# Replacements in a nanobody against a Cypionkella gene transfer agent family protein

The starting design is a 113-residue nanobody aimed at a gene transfer agent family protein from Cypionkella sp. All structures and binding changes here are computational predictions, not experimental observations.

Target sequence: MPDKISHRGFFGTTDYTFCLTDEMLTELEHITGQGIGAIYATFIAGQFAADSLREIIRLGMIGGGASPEYSLRKVQAYATNRPLGELMALALNILDARWSGVADDAQLAEAAATGDLAAALQVPA

Starting nanobody: DVQLVESGGGLVQPGGSLRLSCAASESTISKDIMAWYRQGPGEQRELVAVILQYGGLYYADSVKGRFTISRDNAKNMVYLLMSNLRPEDTAVYYCNRLWGEPWGQGTQVTVSS

Backbone model:
Amino acid sequence: MPDKISHRGFFGTTDYTFCLTDEMLTELEHITGQGIGAIYATFIAGQFAADSLREIIRLGMIGGGASPEYSLRKVQAYATNRPLGELMALALNILDARWSGVADDAQLAEAAATGDLAAALQVPA
Amino acid sequence: DVQLVESGGGLVQPGGSLRLSCAASESTISKDIMAWYRQGPGEQRELVAVILQYGGLYYADSVKGRFTISRDNAKNMVYLLMSNLRPEDTAVYYCNRLWGEPWGQGTQVTVSS
Repeated sequence: MPDKISHRGFFGTTDYTFCLTDEMLTELEHITGQGIGAIYATFIAGQFAADSLREIIRLGMIGGGASPEYSLRKVQAYATNRPLGELMALALNILDARWSGVADDAQLAEAAATGDLAAALQVPA
Repeated sequence: DVQLVESGGGLVQPGGSLRLSCAASESTISKDIMAWYRQGPGEQRELVAVILQYGGLYYADSVKGRFTISRDNAKNMVYLLMSNLRPEDTAVYYCNRLWGEPWGQGTQVTVSS
């Protein structure tokens, strides 16, 4: 699984790997009728359909290696008639992992060591 | 209980800069979607900037190009660097998880000549 674009997160009762592979992105765009850029922008802005939220989670599970049947059962159990707050955060993290990519621990440690964090903490007077 | 503490506000002249800080004392925020909000006198609280877990960014149109949200996961901190400040940026600024509750005390930013 391409872990550079995968999100690992809690859903229902355990952690799963979610990945919007190219195949899953194509399916998401088909289902929603929106391009991925619009989906990403509208989700960050909080202007999205509840069905789109559930589809991101479902397709993310499939792209992460779960079967379509298993993924649908989990979304039906834990993303239907449930509070949207935690589901919204999960869907955004799935989108963001694919959009931004996931830096590995070595890349983050190197960035900290090279002073990128120090530059971020400096404020021009 | 207070979990997030905002700081770094103050009085500044138009065109000036400030950096706000958001410290989490009781929970790790490194995997959370974090946001800055602001509330001006007599106004509703509005979303200003968002940083997603993997670095995705959002800014309100009124602050694009002037404000920068960032995080330091090693220090469990989120920042808002505000540049080219205007009187209309005067507000109490709040840090929170995106769409989260409860709210902290906030930090006052006043931009006046």

Numbering runs sequentially along each chain, without an antibody scheme. The binder lies across two helical stretches of the target, one carrying Tyr40 and Ile44, the other running from Met88 to Ser100.

In the binder's CDR2, Tyr54 hydrogen-bonds to target His7 and rests against Asn93, Asp96, Ala97 and Val102, while the backbone of residues 54 to 56 bonds to target Asp96. Binder Ile33 (CDR1) and Trp99 (CDR3) both cover target Leu92. Each round modifies the best design so far, the incumbent.

## Round 1: Leu52Phe, Gln53Arg, Gly56Met, Leu57Thr

This CDR2 set is predicted to be deleterious. Binder Met56 reaches target Tyr40, Ile44 and Trp99, but Phe52 gives up leucine's contacts with Tyr40 and Ile44, and Arg53 loses glutamine's hydrogen bond to Asn93. The pose shifts, and no single replacement can be blamed.

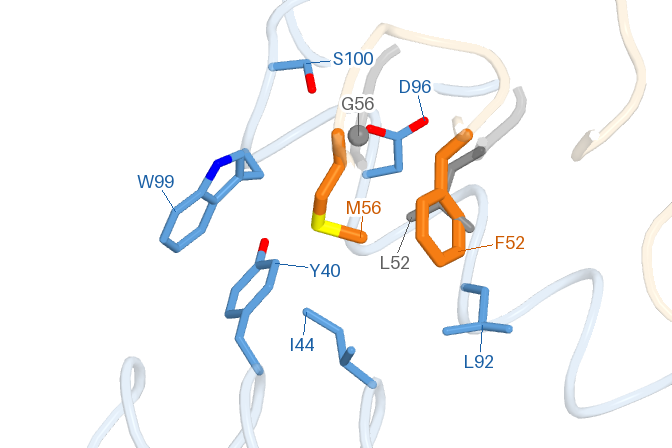
Gly56Met and Leu52Phe near target Tyr40, Ile44 and Asp96, with old side chains gray, new ones orange and target residues blue. Throughout, dashed lines are the polar contacts of just the one model drawn; the text counts only contacts that most of the models share.

## Round 2: Gly55Ile

Predicted affinity falls sharply. Binder Gly55 donates a backbone hydrogen bond to target Asp96; with isoleucine there, the complex cannot be modelled reliably. A branched side chain may crowd the site or disfavor a backbone shape that glycine adopts easily.

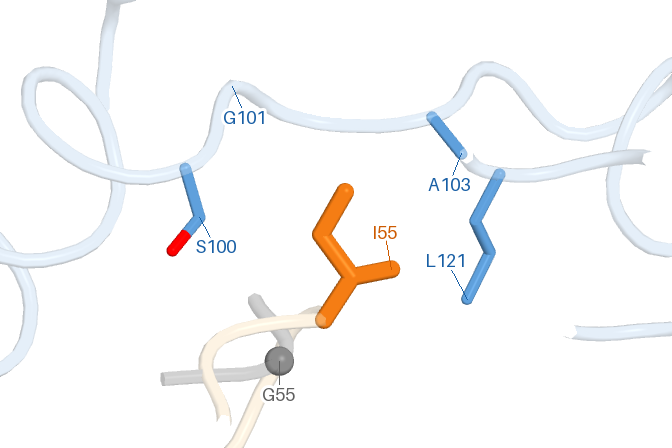
Gly55Ile near target Ser100, Gly101 and Leu121.

## Round 3: Ile33Leu, Tyr54Trp, Gly55Glu, Leu57Met

The variant is predicted to bind much worse, and no dependable pose emerges. Binder Tyr54 and Gly55 both bond to target Asp96 in the incumbent. Enlarging them while bringing a negative charge near that aspartate is a plausible, though unisolated, cause.

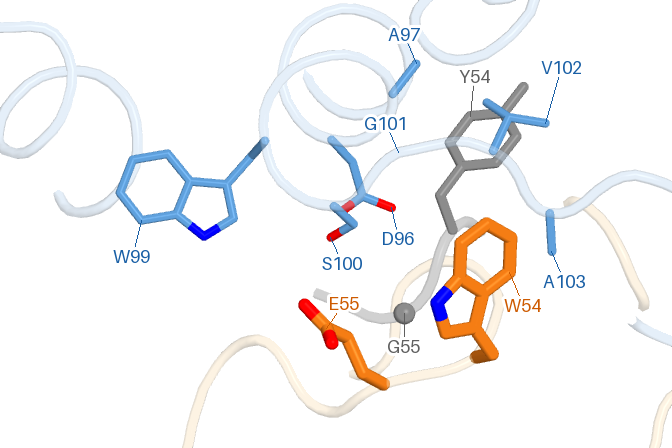
Tyr54Trp and Gly55Glu, overlaid on the earlier pose near target Asp96, Ala97 and Val102.

## Round 4: Lys31Asp, Leu52Ala, Gly56Phe

Together these lower predicted affinity. Binder Ala52 withdraws from target Tyr40 and Ile44, and Phe56 takes over that surface, also reaching target Trp99. Asp31 in CDR1 only grazes target Asn93. The pose moves, but the contacts do not clearly explain the loss.

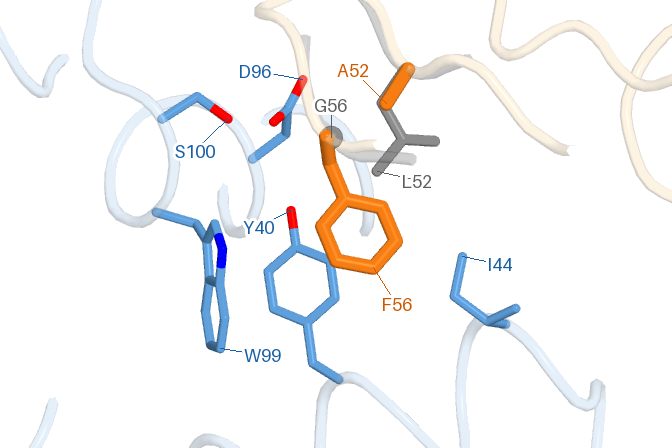
Gly56Phe and Leu52Ala beside target Tyr40, Ile44 and Trp99.

## Round 5: Tyr58Arg

Arginine at this CDR2 position is predicted to be deleterious. It still lies against target Ile44, as tyrosine does. A flexible, charged side chain presumably covers that hydrophobic residue less well than a ring.

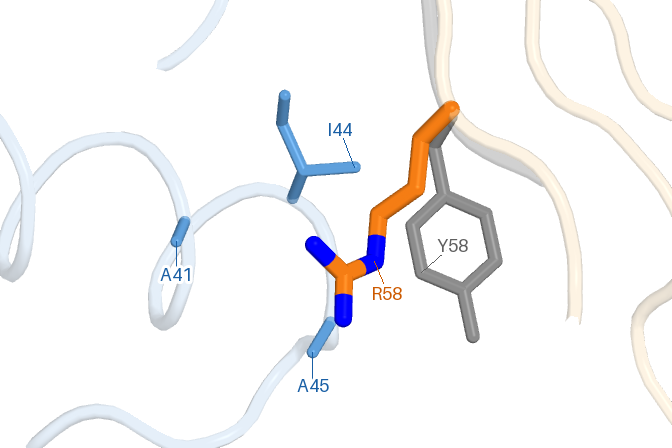
Tyr58Arg beside target Ile44 and Ala45.

## Round 6: Lys31Asp, Ile33Thr, Leu52Ala, Gln53Val

This combination is predicted to bind better and becomes the incumbent. Binder Thr33 keeps only target Leu92 among isoleucine's partners, and Ala52 keeps only Asp96. Val53 leans on target Asn93 instead of hydrogen-bonding to it, and Asp31 brushes the same residue.

Smaller side chains may let the loops settle more comfortably. However, Lys31Asp and Leu52Ala also appear in round 4, so the credit belongs to the set.

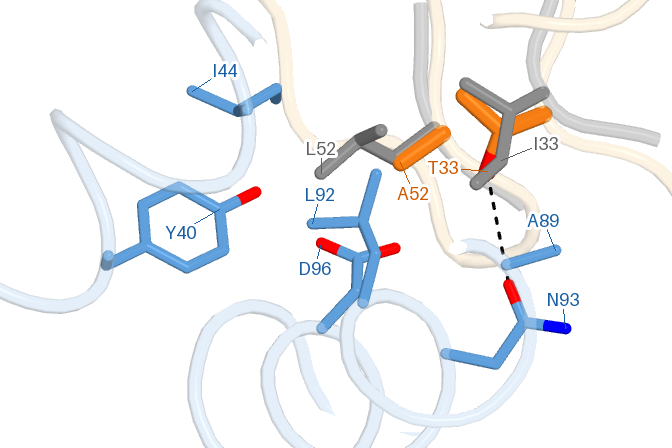
Leu52Ala and Ile33Thr facing target Leu92, Asn93 and Asp96.

## Round 7: Tyr54His, Tyr58Asn, Leu98Tyr, Trp99Phe

Predicted affinity falls. Binder His54 preserves the hydrogen bonds to target His7 and Asp96 but no longer packs against His7. Asn58 and Phe99 keep their predecessors' partners, while Tyr98 in CDR3 adds bonds to the target backbone from Ile44 to Gly46. Those additions may not make up for losing both CDR2 tyrosines.

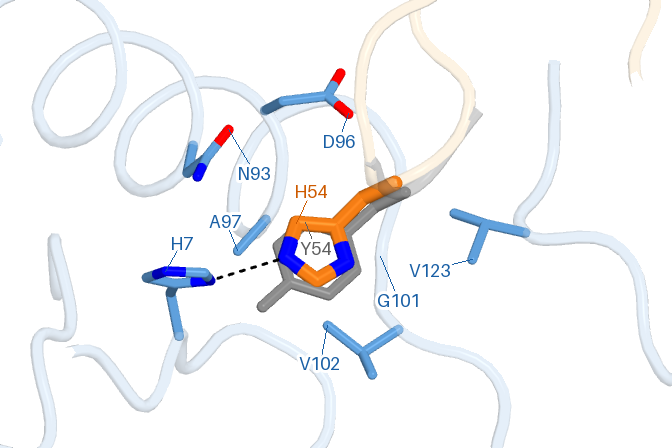
Tyr54His among target His7, Asp96, Ala97 and Val102.

## Round 8: Leu57Gln, Tyr58Asp, Trp99Tyr

The model predicts worse binding. Binder Tyr99 bonds to the backbone of target Ala45 and Gly46 but leaves Phe48. Asp58 loses target Ala45 and puts a charge beside Ile44, while position 57 remains peripheral. This surface may prefer nonpolar cover to extra polar groups.

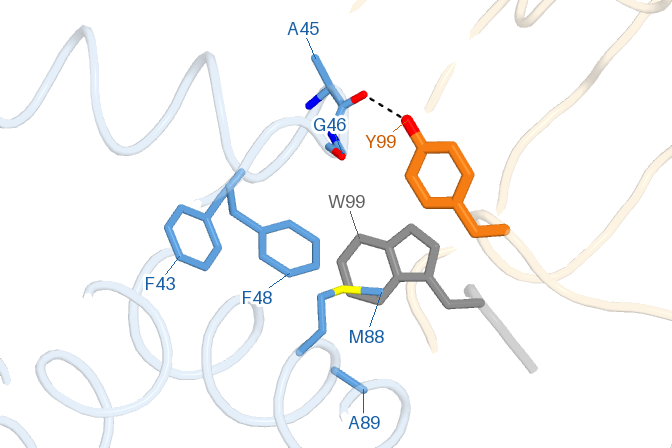
Trp99Tyr near target Ala45, Gly46, Phe48 and Met88.

## Round 9: Trp99Phe

On its own, this replacement is predicted to be beneficial, and it is carried forward. Binder Phe99 touches target Gly46, Phe48 and Met88 just as tryptophan does, so the contacts do not explain the gain. The smaller ring may simply fit better in this background, which suggests that round 7's loss comes from its other replacements.

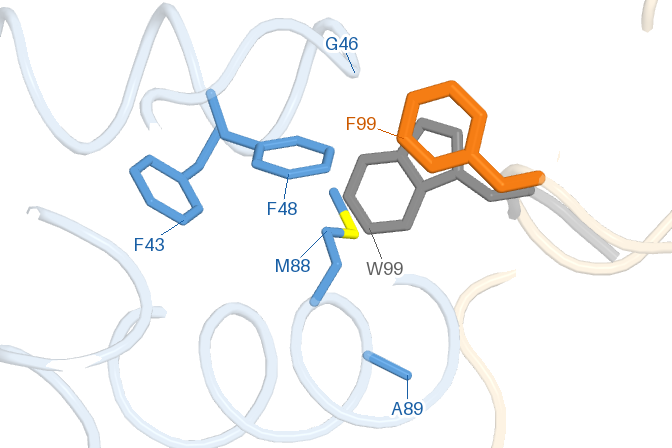
Trp99Phe against target Gly46, Phe48 and Met88.

## Round 10: Ala52Tyr, Gly56Asp, Leu57Tyr

Predicted affinity drops steeply, with no trustworthy pose. In the incumbent, binder Ala52 and Gly56 both meet target Asp96. A bulky ring at one and a like charge at the other could cause crowding and repulsion.

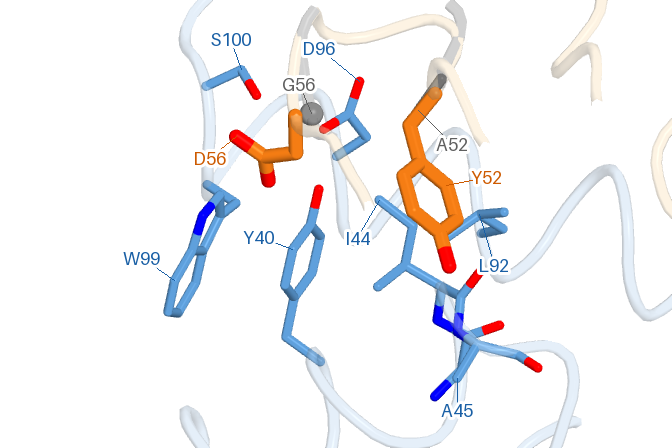
Ala52Tyr and Gly56Asp, overlaid on the earlier pose near target Tyr40, Ile44 and Asp96.

## Round 11: Asp31Glu, Tyr54Leu, Tyr58Gly

These are predicted to be strongly deleterious. The binder adopts a different pose, in which Glu31 and Leu54 have no lasting target contact and Gly58 only skims the target around Met88. Removing both tyrosines probably takes away what holds CDR2 in place.

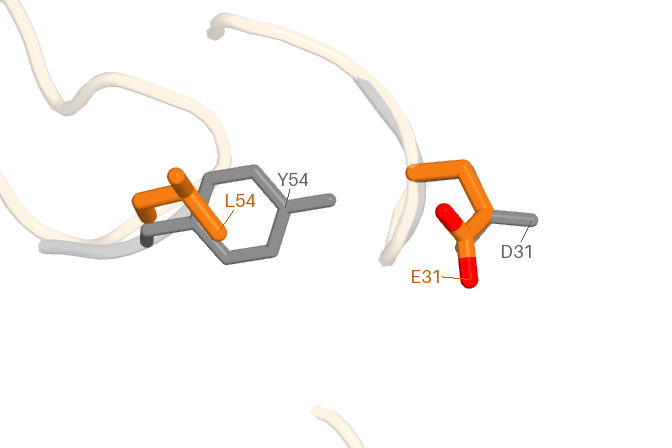
Tyr54Leu and Asp31Glu, with the old binder overlaid on the new pose.

## Round 12: Val50Leu, Tyr54Asp, Leu57Asn, Tyr58Lys

Binding is predicted to be far worse, and the model cannot place the binder with confidence. Binder Val50 and Tyr58 normally cover target Ile44. Both change here, and Asp54 would put a carboxylate near target Asp96 in place of a well-packed ring, so several causes are possible.

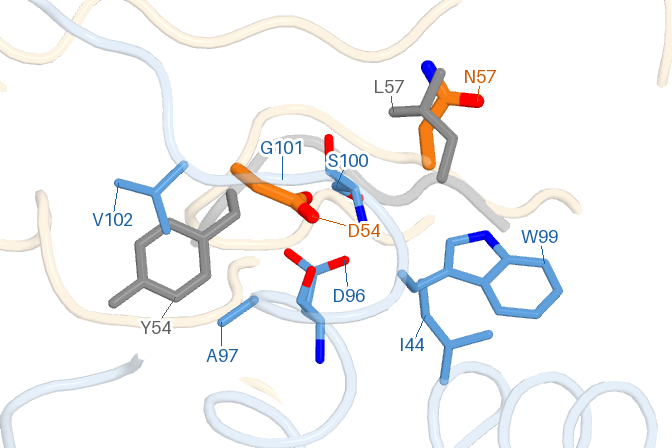
Tyr54Asp and Leu57Asn, overlaid on the earlier pose near target Ile44, Asp96 and Val102.

## Round 13: Gly55Thr

Predicted affinity falls. Binder Thr55 keeps the backbone bond to target Asp96, and it also touches target Leu121 and bonds to its backbone. As with isoleucine, the cost may lie in fitting a branched residue into this loop, despite the added contacts.

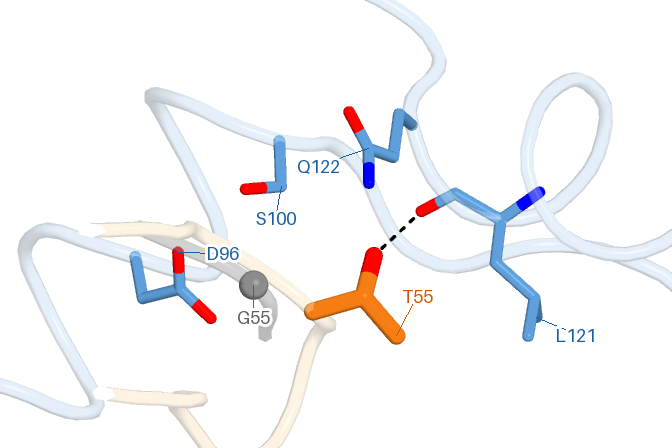
Gly55Thr near target Asp96, Ser100 and Leu121.

## Round 14: Tyr54Arg

This single replacement is predicted to bind far worse and leaves no credible pose. Although target Asp96 offers an opposite charge, arginine apparently cannot stand in for a ring that bonds to target His7 and lies against Ala97 and Val102.

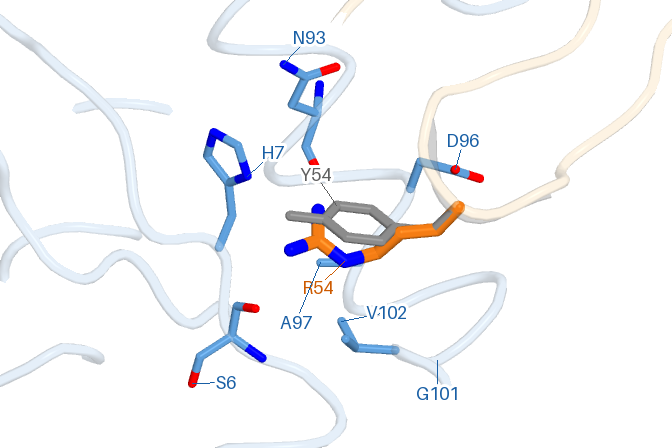
Tyr54Arg, overlaid on the earlier pose near target His7, Asp96 and Val102.

## Round 15: Gly56Phe

The predicted effect is strongly deleterious. Binder Phe56 retains glycine's backbone bonds and adds packing with target Tyr40, Ile44 and Trp99. Elsewhere, binder Asp31 and Val53 gain backbone bonds, while Tyr58 loses target Ala45 and Leu98 loses Met88. These changes do not readily account for so large a drop.

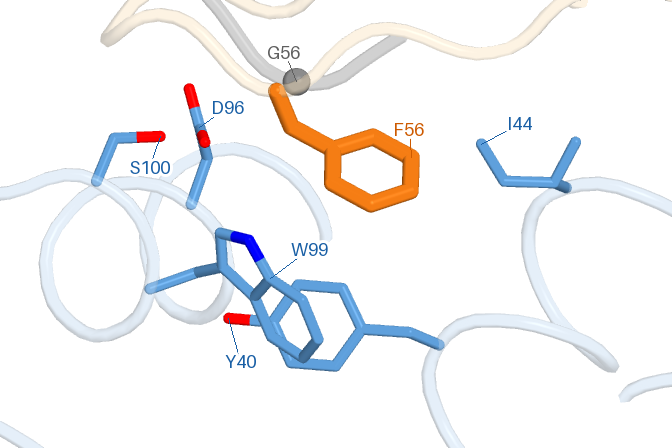
Gly56Phe against target Tyr40, Ile44 and Trp99.

## Round 16: Gly56Phe, Phe99Trp, Gly100Ala

Predicted affinity rises, making this the incumbent. Binder Phe56 again covers target Tyr40, Ile44 and Trp99, keeping its backbone bond to Ser100 but not Asp96. The binder's restored Trp99 leaves target Phe48 and Met88, lies along Ile44 to Gly46, and bonds to the backbone of Phe43 and Ile44.

Binder Ala100 makes no stable contact, though it may stiffen CDR3. Comparison with round 15 shows that the two CDR3 replacements reverse the outcome, without separating their contributions.

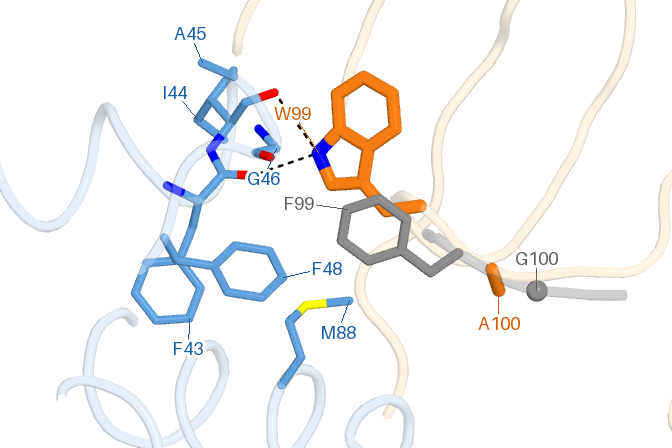
Phe99Trp and Gly100Ala near target Phe43, Ile44, Ala45 and Gly46.

## Round 17: Tyr54Asn, Phe56Tyr, Trp99Met

The variant is predicted to bind much worse, with no reliable complex. Asn54 removes the binder's ring beside target His7, Met99 lacks the indole NH that can bond to the target backbone, and Tyr56 brings a hydroxyl to a hydrophobic patch. Any of these could contribute.

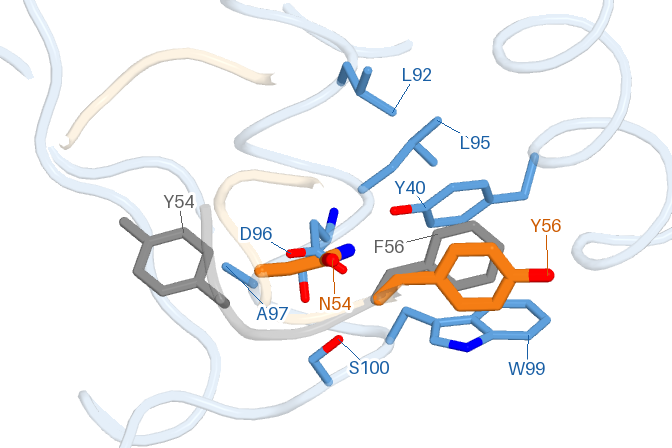
Tyr54Asn and Phe56Tyr, overlaid on the earlier pose near target Tyr40, Asp96 and Trp99.

## Round 18: Val50Asn, Val53Thr, Gly55Leu

Predicted affinity falls heavily, and the pose is uncertain. Binder Val50, at the edge of target Ile44, and Val53, against Asn93, both become polar. Earlier rounds make the loss of Gly55 a likely contributor.

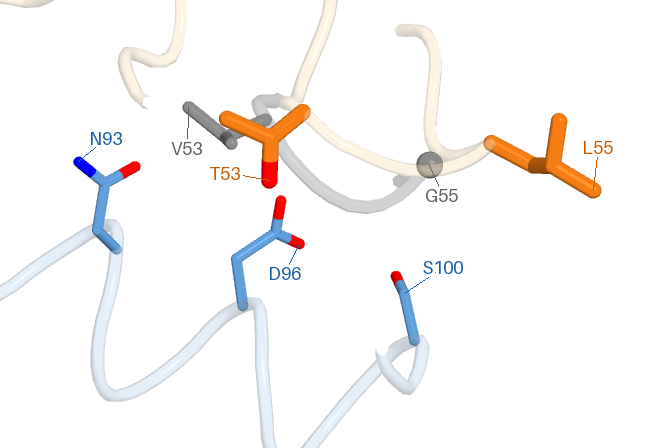
Gly55Leu and Val53Thr near target Asn93, Asp96 and Ser100.

## The final design and what the target wants

The best design comes from round 16 and carries Lys31Asp, Ile33Thr, Leu52Ala, Gln53Val, Gly56Phe and Gly100Ala. It is predicted to bind far better than the start, with a confidently modelled interface.

Final nanobody: DVQLVESGGGLVQPGGSLRLSCAASESTISDDTMAWYRQGPGEQRELVAVIAVYGFLYYADSVKGRFTISRDNAKNMVYLLMSNLRPEDTAVYYCNRLWAEPWGQGTQVTVSS

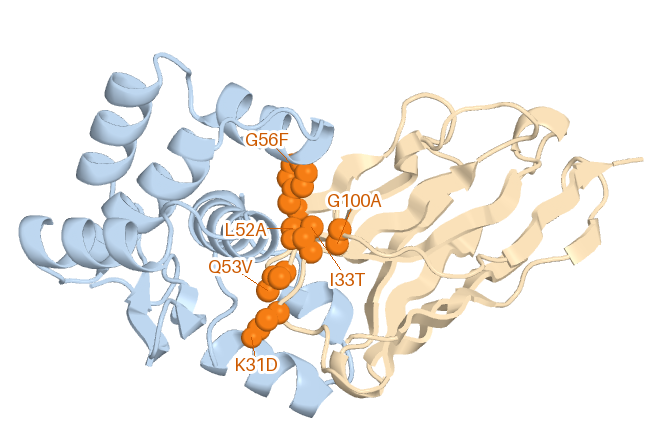
The final complex, with the target pale blue, the binder pale orange and side chains that differ from the start as orange spheres.

The predictions favor a CDR2 built around target Asp96, with binder Tyr54 bonding to target His7 and Gly55 left without a side chain. They also favor Tyr58 over target Ile44, and the compact Thr33, Ala52 and Val53, introduced together with Asp31, along target Leu92, Asn93 and Asp96.

Binder position 99 does best with a ring, and the choice depends on context: phenylalanine alongside Gly56, or tryptophan in the combination with Phe56 and Ala100. Phe56 covers the target's Tyr40, Ile44 and Trp99 patch, but is favored only in that combination.

The predictions argue against replacing binder Tyr54 or Gly55 and against charge at position 58. Extra contacts alone are a poor guide, since several variants gain hydrogen bonds or packing and are still predicted to bind worse.